Side-chain requirements of a nanobody against a DUF3906 family protein

The starting design was a nanobody (VHH) modelled against a DUF3906 family protein from Alicyclobacillaceae. It sat across a helix and a strand of the target, with CDR1, CDR2 and part of the framework on the helix and CDR3 running along the strand. All structures and changes in binding described here were predicted by computer, and none was measured experimentally.

Target sequence: MFLYRLEASGQGFPPLSVIVLAESDEQAFLHAQAQIERDFLGSIAIQEFVLVQKKPVVAGQAYTVEKRLDQEEG

Starting nanobody sequence: QVQLQESGGGSVQPGGSLTLSCAASGYTSNIYIMGWFRQAPGKENEGVAAIGIETGSTTYADSVKGRFTISRDNAKDTVYLRMNSLKPEDTAIYYCASLDRKSSPTSFRTYWGQGTQVTVSS

Structure prediction before any mutation:
């Protein structure tokens, strides 16, 4: 089990950090793709995923995620 | 630069079987992962299964474990979804997707097929 941090960009959604628990890169892809489609209505097209971090799940693990200053919180 | 073409969809009775195919063409040397997603009317998009093209590693949604099998051909440009013990809730449009490496080793782009309909009803 790993804690993934991905960055996704494309059309139909703002640039995102996606945090996902998964056993493999394949599972992380399925979960992250599906979660973005659930969170954003309309047509989306993911043009890029970046695998930023992947850590084994243990107590005390965390990620810092920078808030993007050029985005509006809605 | 990758085109994905699904085939094998159709209508079956509950308990029946179908095998979906997804053929990748164009610039296929960068494909990292291929997978299947499905969308039914009034339901959320759901990831169904995925396979690592180089490794053969597979993963499945809990809703299909033990019934569906994803596999790939020897040329690694076609994936299959063998669907057994089909249920009415499996009725959906099934989309093939690829996750392709870009110029950076950690950056990927997604390509989608046009979808194939699977209908499970008596």
């Amino acid at each position: 089990m790993f804690l993934y941090r991905l960055e996704a960009s494309g059309q139909g959604f703002p640039p995102l950090s996606v945090i996902v628990l998964a056993e493999s890169d394949e599972q992380a892809f399925l979960h992250a793709q599906a979660q973005i489609e659930r969170d954003f209505l309309g047509s989306i097209a993911i043009q890029e995923f970046v695998l930023v971090q992947k850590k084994p799940v243990v107590a005390g693990q965390a990620y810092t995620v920078e808030k993007r200053l050029d985005q509006e919180e809605g | 630069q990758v085109q994905l073409q699904e085939s094998g969809g159709g209508s079956v009775q509950p308990g029946g079987s179908l095998t979906l195919s997804c053929a990748a063409s164009g610039y296929t040397s960068n494909i990292y992962i291929m997978g299947w997603f499905r969308q039914a009317p009034g339901k959320e998009n759901e990831g169904v299964a995925a396979i690592g093209i180089e490794t053969g590693s597979t993963t499945y949604a809990d809703s299909v474990k033990g019934r569906f099998t994803i596999s790939r051909d020897n040329a690694k440009d076609t994936v299959y979804l063998r669907m057994n013990s089909l249920k009415p809730e499996d009725t959906a449009i099934y989309y093939c997707a690829s996750l392709d490496r870009k110029s950076s080793p950690t950056s990927f782009r997604t390509y989608w097929g046009q979808g194939t309909q699977v209908t499970v009803s008596s």

Residues are numbered sequentially along each chain, without an antibody numbering scheme. The binder's Tyr32, Ile33, Gly52 and Thr59 gathered around the start of the target helix, near its acidic Asp25 and Glu26. Further along, binder Phe37 lay against target Phe29, Leu30 and Gln33, while binder Glu44 and Asn45 reached target Arg38 and Glu37, respectively. In CDR3, Thr106 and Phe108 formed main-chain hydrogen bonds with Leu51 and Phe49 of the target strand. Each mutant was made from, and compared with, the best binder obtained up to that point, called the working design.

The first mutant combined p.Ser57Arg in CDR2 with p.Ser107Glu in CDR3. Ser57 had only grazed target Glu26, and Ser107 had hydrogen-bonded to target Glu48. Computed binding went up, and both mutations were carried forward. Arg57 lay against target Ser24 and formed a salt bridge with Glu26, while Glu107 traded the serine's hydrogen bond for contact with target Val50. Binder Thr55 also gained a hydrogen bond to target Glu26. A positive charge beside the acidic end of the helix is a plausible explanation, although the two mutations were not separated.

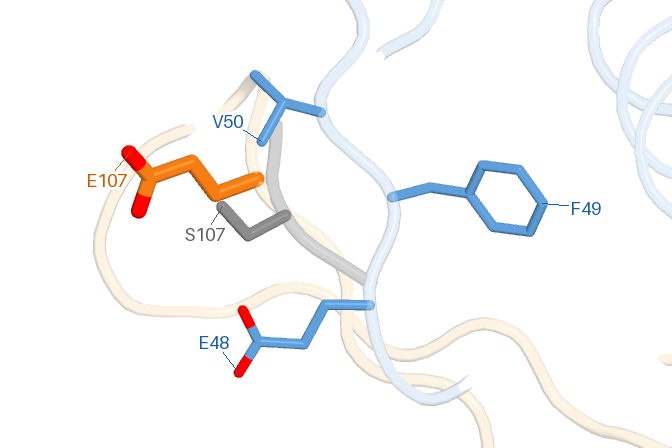
The p.Ser107Glu site beside target Glu48, Phe49 and Val50, with the old side chain in gray, the new one in orange and target residues in blue. Only one of the repeated predictions is pictured each time, with dashes for its possible hydrogen bonds; the text follows the consensus of the predictions, so the two can differ.

The next mutant carried p.Tyr32Asn, p.Gly52Tyr and p.Arg57His. Tyr32 had hydrogen-bonded to target Asp25, and target Glu26 had been held by both the Gly52 backbone and the Arg57 side chain. Computed binding went down sharply. The complex could not be modelled reliably, so no new contacts could be read, but disturbing three polar interactions with the same acidic patch probably contributed.

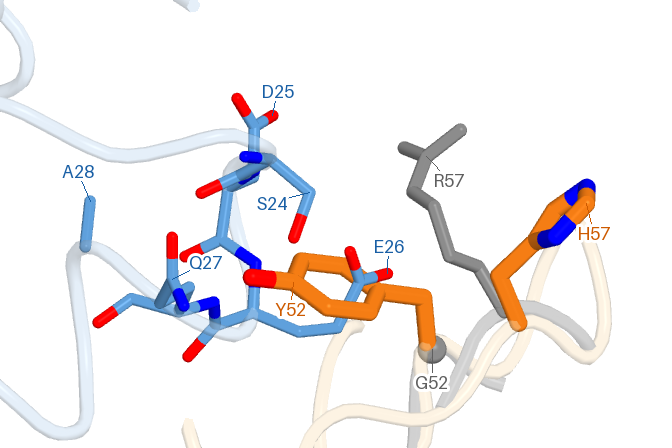
The p.Arg57His and p.Gly52Tyr mutations overlaid on the working design's pose, near target Ser24 to Ala28.

In CDR1, p.Tyr32Thr was then made alone, replacing the ring that rested on target Asp25 and hydrogen-bonded to it. The result was a large fall in computed binding, with no dependable placement of the nanobody. Threonine also has a hydroxyl, but it was probably too short to reach the aspartate.

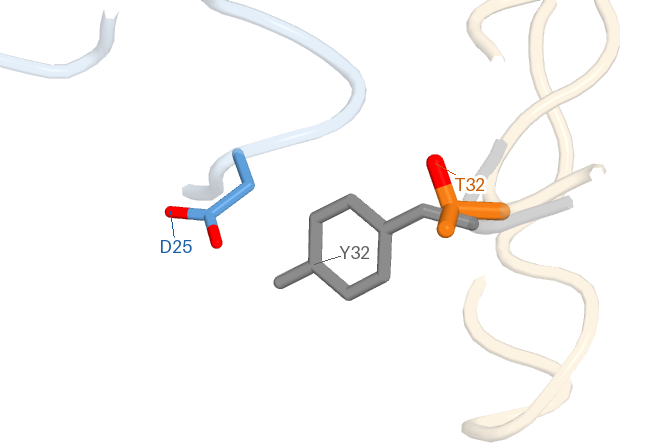
The p.Tyr32Thr site with target Asp25.

The neighbouring mutation p.Ile33His altered a side chain that nestled against target Asp25, Glu26 and Phe29. Computed binding dropped steeply, and the arrangement of the complex became uncertain. A flat, polar imidazole may have fitted poorly in a space that suited a compact, branched hydrocarbon.

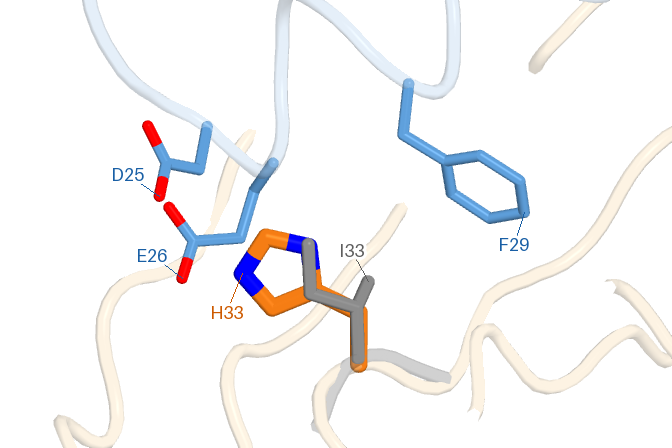
The p.Ile33His mutation overlaid on the working design's pose, with target Asp25, Glu26 and Phe29.

Another mutant paired p.Thr59Met with p.Phe108Tyr. Thr59 in CDR2 had touched target Glu26, Gln27 and Leu30, and Phe108 had met target Phe49 through both packing and a backbone bond. Computed binding went down by a wide margin, leaving no trustworthy structure. Both replacements were larger and could have crowded the interface, but their effects could not be told apart.

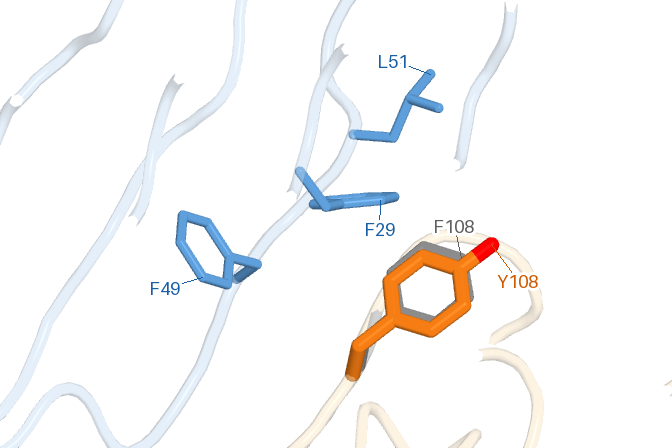
The p.Phe108Tyr site among target Phe29, Phe49 and Leu51.

The mutations p.Ile33Met and p.Glu107Ala changed the isoleucine on target Asp25, Glu26 and Phe29 and the glutamate on target Val50. Together they lowered computed binding. Met33 no longer reached Asp25, and Ala107 only brushed the strand. Binder Phe108 gained contact with target Phe29, but binder Phe37, Thr59 and Trp112 each lost a contact with the helix, suggesting a looser fit along that face.

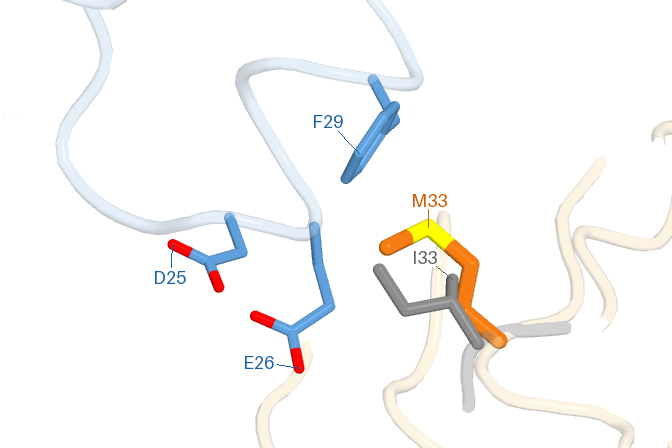
The p.Ile33Met site with target Asp25, Glu26 and Phe29.

Within CDR3, p.Phe108Pro and p.Thr110Gly replaced residues that lay against target Phe49 and Gln47, respectively, and paired with their backbones. Computed binding went down. Neither new residue kept a stable contact, binder Thr106 let go of target Leu51, and binder Lys102 lost its salt bridge to target Glu48. Proline lacks an amide hydrogen and glycine is very flexible, so the pair probably undid the strand-like pairing.

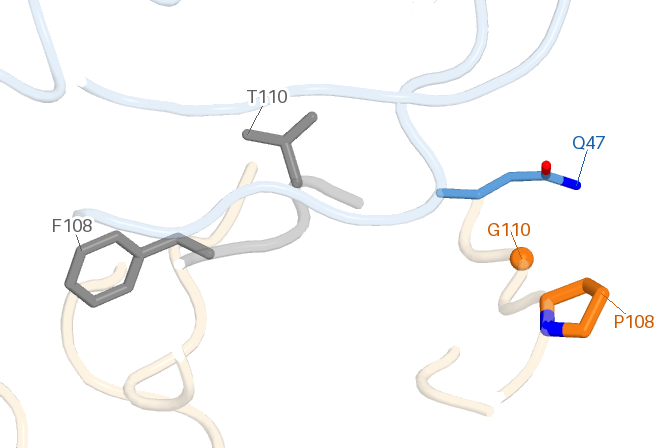
The p.Thr110Gly and p.Phe108Pro sites near target Gln47, with the earlier binder overlaid on the mutant's pose.

The same loop next received p.Asp100Thr, p.Arg109Gln and p.Thr110Val. Asp100 had made no lasting contact, Arg109 had formed a salt bridge with target Glu48, and Thr110 had paired with target Gln47. Computed binding rose, and this mutant became the working design. Thr100 remained without a steady partner, Gln109 hydrogen-bonded to the Gln47 backbone, and Val110 kept the main-chain bond while lying against target Ile46 through Phe49. Valine favours strands and is nonpolar, which may have suited this surface, though the credit belongs to the set. The gain came despite the loss of the binder's Glu44 salt bridge and Thr55 hydrogen bond.

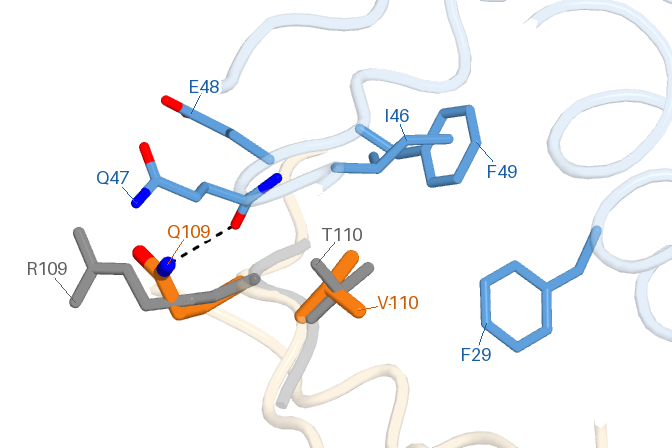
The p.Thr110Val and p.Arg109Gln sites with target Phe29 and Ile46 to Phe49.

A further mutant brought together p.Tyr32Arg, p.Ile33Tyr and p.Arg57Ile. The old residues had supplied the hydrogen bond to target Asp25, packing at the start of the helix and the salt bridge to target Glu26. Computed binding fell far below that of the working design, and no clear pose emerged. Added bulk at position 33 and the removal of established polar contacts were both possible causes.

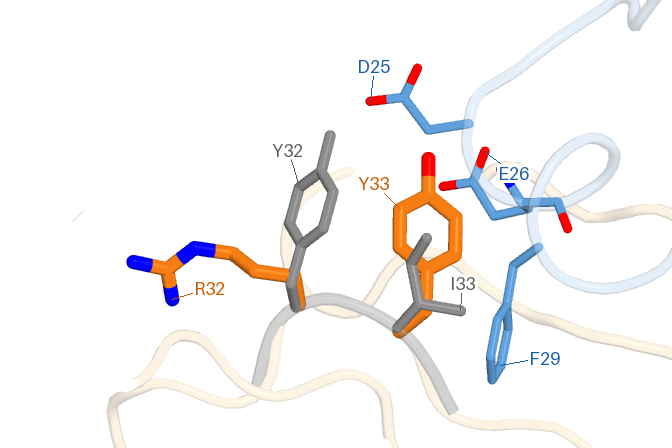
The p.Ile33Tyr and p.Tyr32Arg mutations overlaid on the working design's pose, with target Asp25, Glu26 and Phe29.

With p.Ala50Ile and p.Thr106Ile, isoleucine replaced a CDR2 alanine touching target Leu30 and the CDR3 threonine paired with target Leu51. This sent computed binding a long way down, and the nanobody could not be placed with confidence. Although both sites faced leucines, there may have been too little room for a larger hydrophobic group, particularly in place of alanine.

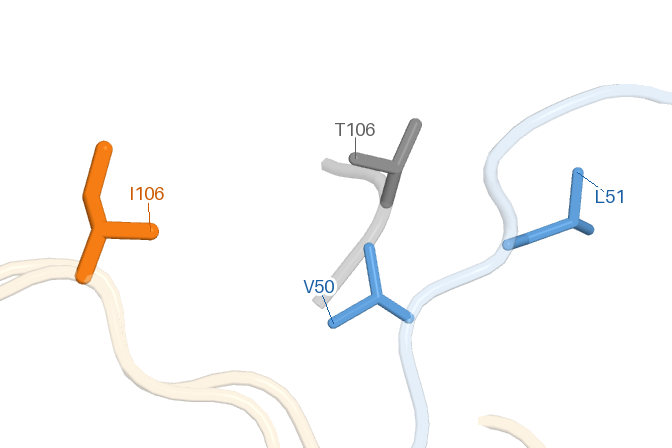
The p.Thr106Ile mutation overlaid on the working design's pose, beside target Val50 and Leu51.

The single mutation p.Ser98Leu changed a CDR3 residue that had no persistent contact with the target. Computed binding went up, and the leucine was kept. Leu98 made no steady contact either, so direct interactions did not explain the result. Elsewhere, binder Asn45 hydrogen-bonded to target Glu37, and binder Ala97 and Phe108 gained packing with target Phe29 and Leu51, respectively, while binder Ile33, Thr59 and Val110 each shed a contact. The leucine may have acted indirectly by adjusting how the loop sat.

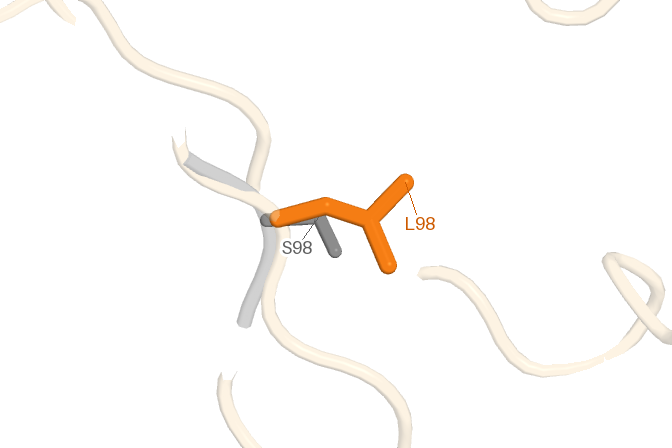
The p.Ser98Leu site, with no target residue near enough to be drawn.

The mutations p.Thr55Ser, p.Glu107Ser and p.Val110His followed. Thr55 in CDR2 had skimmed target Glu26, Glu107 had rested on target Val50, and Val110 had lain against target Phe29, Ile46 and Gln47. Computed binding declined. Ser55 hydrogen-bonded to Glu26, and His110 bonded to target Gln33 and the Ile46 backbone, but Ser107 scarcely met the strand. Binder Gly52 also lost its bond to Glu26, and binder Ala97 and Phe108 lost packing with the target's Phe29 and Phe49. The new polar contacts apparently did not make up for these losses.

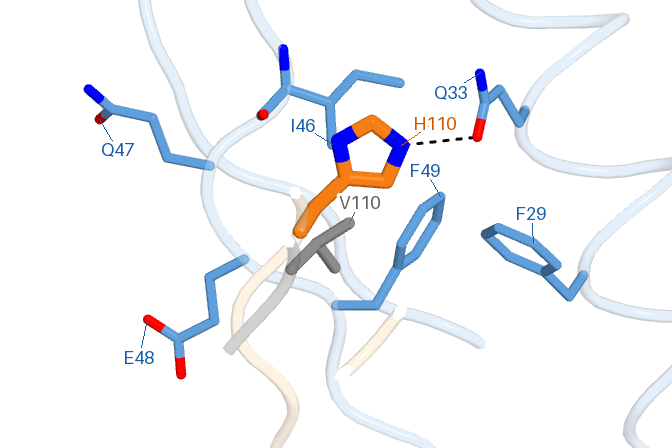
The p.Val110His site with target Phe29, Gln33 and Ile46 to Phe49.

Next, p.Tyr32Phe removed the hydroxyl from the residue bonded to target Asp25, and p.Thr55Pro replaced the threonine at the fringe of target Glu26. Computed binding went down markedly. Phe32 touched target Asp25 and Leu51 without a hydrogen bond, and Pro55 had no stable contact. A need for tyrosine's long-reaching hydroxyl would fit every substitution at position 32, although proline could also have distorted CDR2.

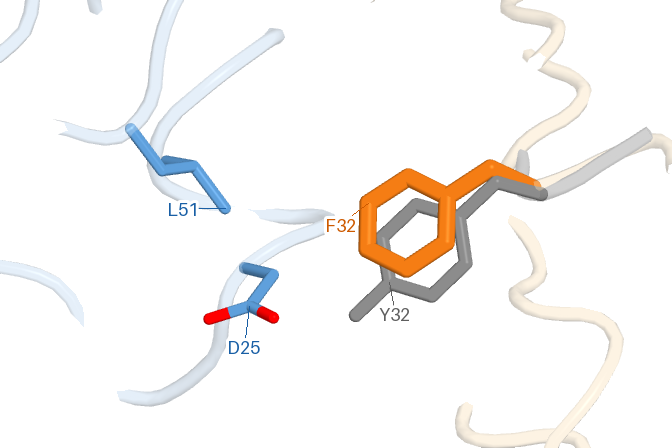
The p.Tyr32Phe site with target Asp25 and Leu51.

The mutation p.Ile33Lys put a positive charge where isoleucine had lain against target Asp25 and Glu26. A steep drop in computed binding followed, with no reliable model of the complex. As with histidine, methionine and tyrosine, the likeliest reading was that this position needed isoleucine's compact shape, even with acidic residues close by.

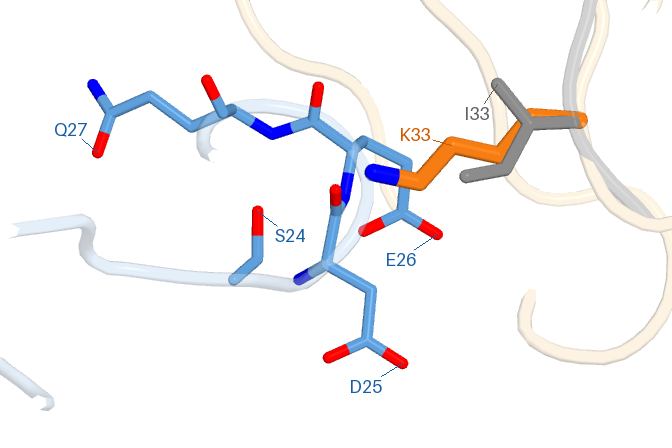
The p.Ile33Lys mutation overlaid on the working design's pose, near target Ser24 to Gln27.

Two reversions, p.Arg57Ser and p.Gln109Arg, were combined with p.Val110Asn. Arg57 had formed the salt bridge to target Glu26, Gln109 had bonded to the backbone of target Gln47, and Val110 had covered target Phe29 and Ile46. Computed binding decreased. Ser57 and Arg109 made only marginal contact, while Asn110 kept the backbone pairing and bonded to target Gln33 but left Phe29 and Ile46. The lost charge pair and reduced nonpolar packing may both have mattered.

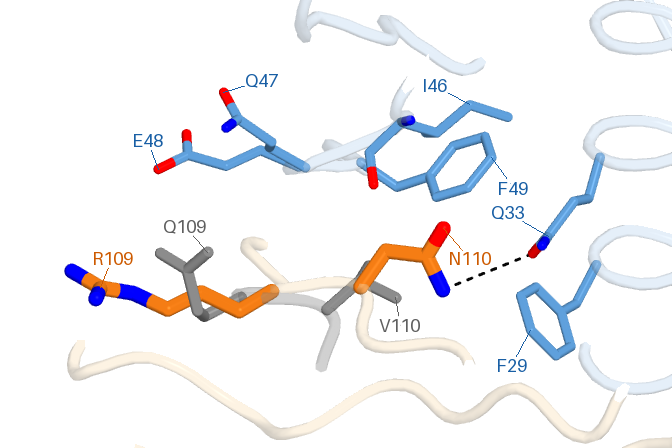
The p.Val110Asn and p.Gln109Arg sites with target Phe29, Gln33 and Ile46 to Phe49.

On its own, p.Phe108Glu exchanged the ring lying against target Phe49 and Leu51 for a carboxylate. Computed binding fell heavily, and the binding geometry was left unresolved. Burying a charge against these hydrophobic side chains would be expected to cost both packing and hydration.

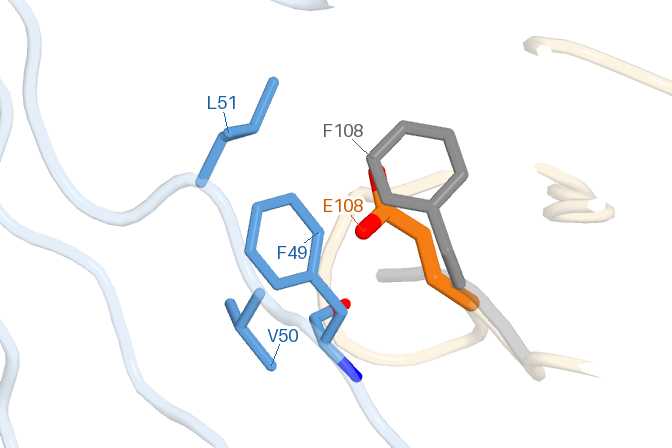
The p.Phe108Glu mutation overlaid on the working design's pose, with target Phe49, Val50 and Leu51.

Another combination comprised p.Arg57Val, p.Leu99Lys and p.Phe108Leu. Arg57 had paired with target Glu26, Leu99 in CDR3 had touched target Phe29 and Phe49, and Phe108 had covered target Phe49 and Leu51. Computed binding was much lower, and no credible pose was obtained. Lysine probably suited the aromatic patch poorly, but the missing salt bridge and ring could have contributed as well.

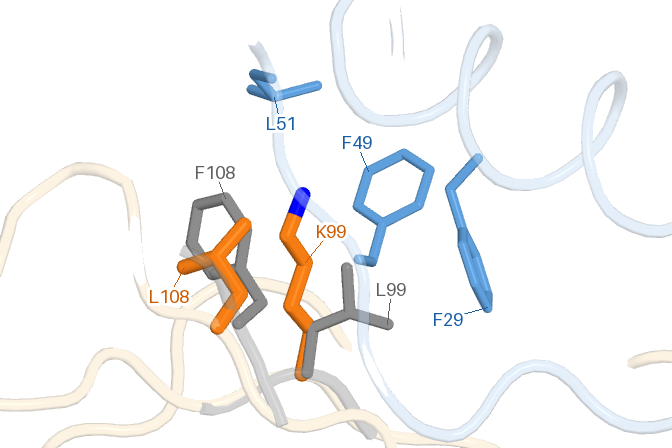
The p.Leu99Lys and p.Phe108Leu mutations overlaid on the working design's pose, with target Phe29, Phe49 and Leu51.

In CDR2, p.Gly52Phe added a large side chain where the backbone had hydrogen-bonded to target Glu26. Computed binding went down greatly, without a well-defined complex. Together with the earlier mutant containing tyrosine here, this suggested that the helix approached too closely to admit a ring.

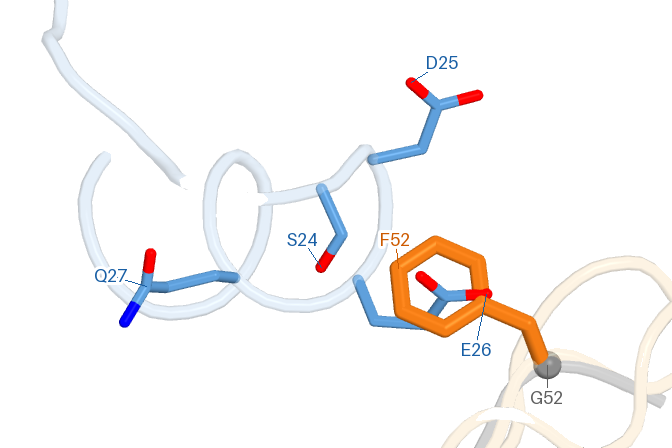
The p.Gly52Phe mutation overlaid on the working design's pose, near target Ser24 to Gln27.

The best design overall carried p.Ser57Arg, p.Ser98Leu, p.Asp100Thr, p.Ser107Glu, p.Arg109Gln and p.Thr110Val. Its computed binding was far above that of the starting design, and its interface was predicted with moderate confidence.

Best design sequence: QVQLQESGGGSVQPGGSLTLSCAASGYTSNIYIMGWFRQAPGKENEGVAAIGIETGRTTYADSVKGRFTISRDNAKDTVYLRMNSLKPEDTAIYYCALLTRKSSPTEFQVYWGQGTQVTVSS

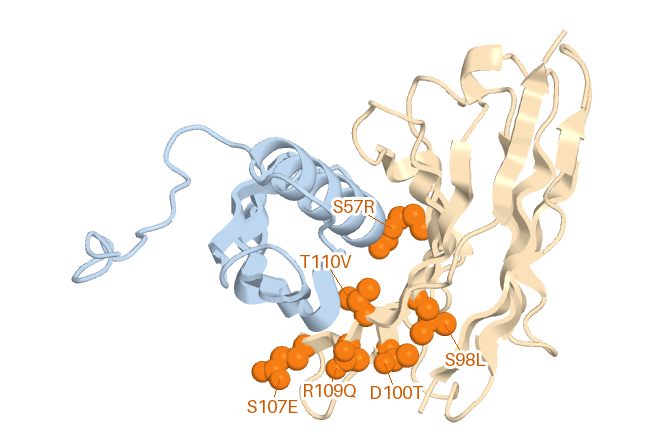
The whole final complex, with the target in pale blue, the binder in pale orange and side chains that differ from the start as orange spheres.

Taken together, the predictions favoured a binder that met the acidic start of the target helix with closely fitted residues. These were tyrosine at position 32 to reach target Asp25, compact isoleucine at 33, glycine at 52 to bring the backbone up to target Glu26, and arginine at 57 to pair with that glutamate. Framework Phe37, Asn45 and Trp112 covered the helix further along, although they were never varied.

Along the target strand, the predictions favoured backbone pairing through binder positions 106, 108 and 110, with nonpolar Leu99, Phe108 and Val110 covering the patch formed by target Phe29, Ile46, Phe49 and Leu51. Leucine was preferred to serine at 98, apparently as indirect support. They disfavoured rings at 33 or 52, loss of the tyrosine at 32, charges at 33 or against the hydrophobic patch, and proline with glycine in the paired stretch of CDR3. Several of these preferences rested on combined mutations, and the best isolated were those for Tyr32, Ile33, Gly52, Leu98 and Phe108.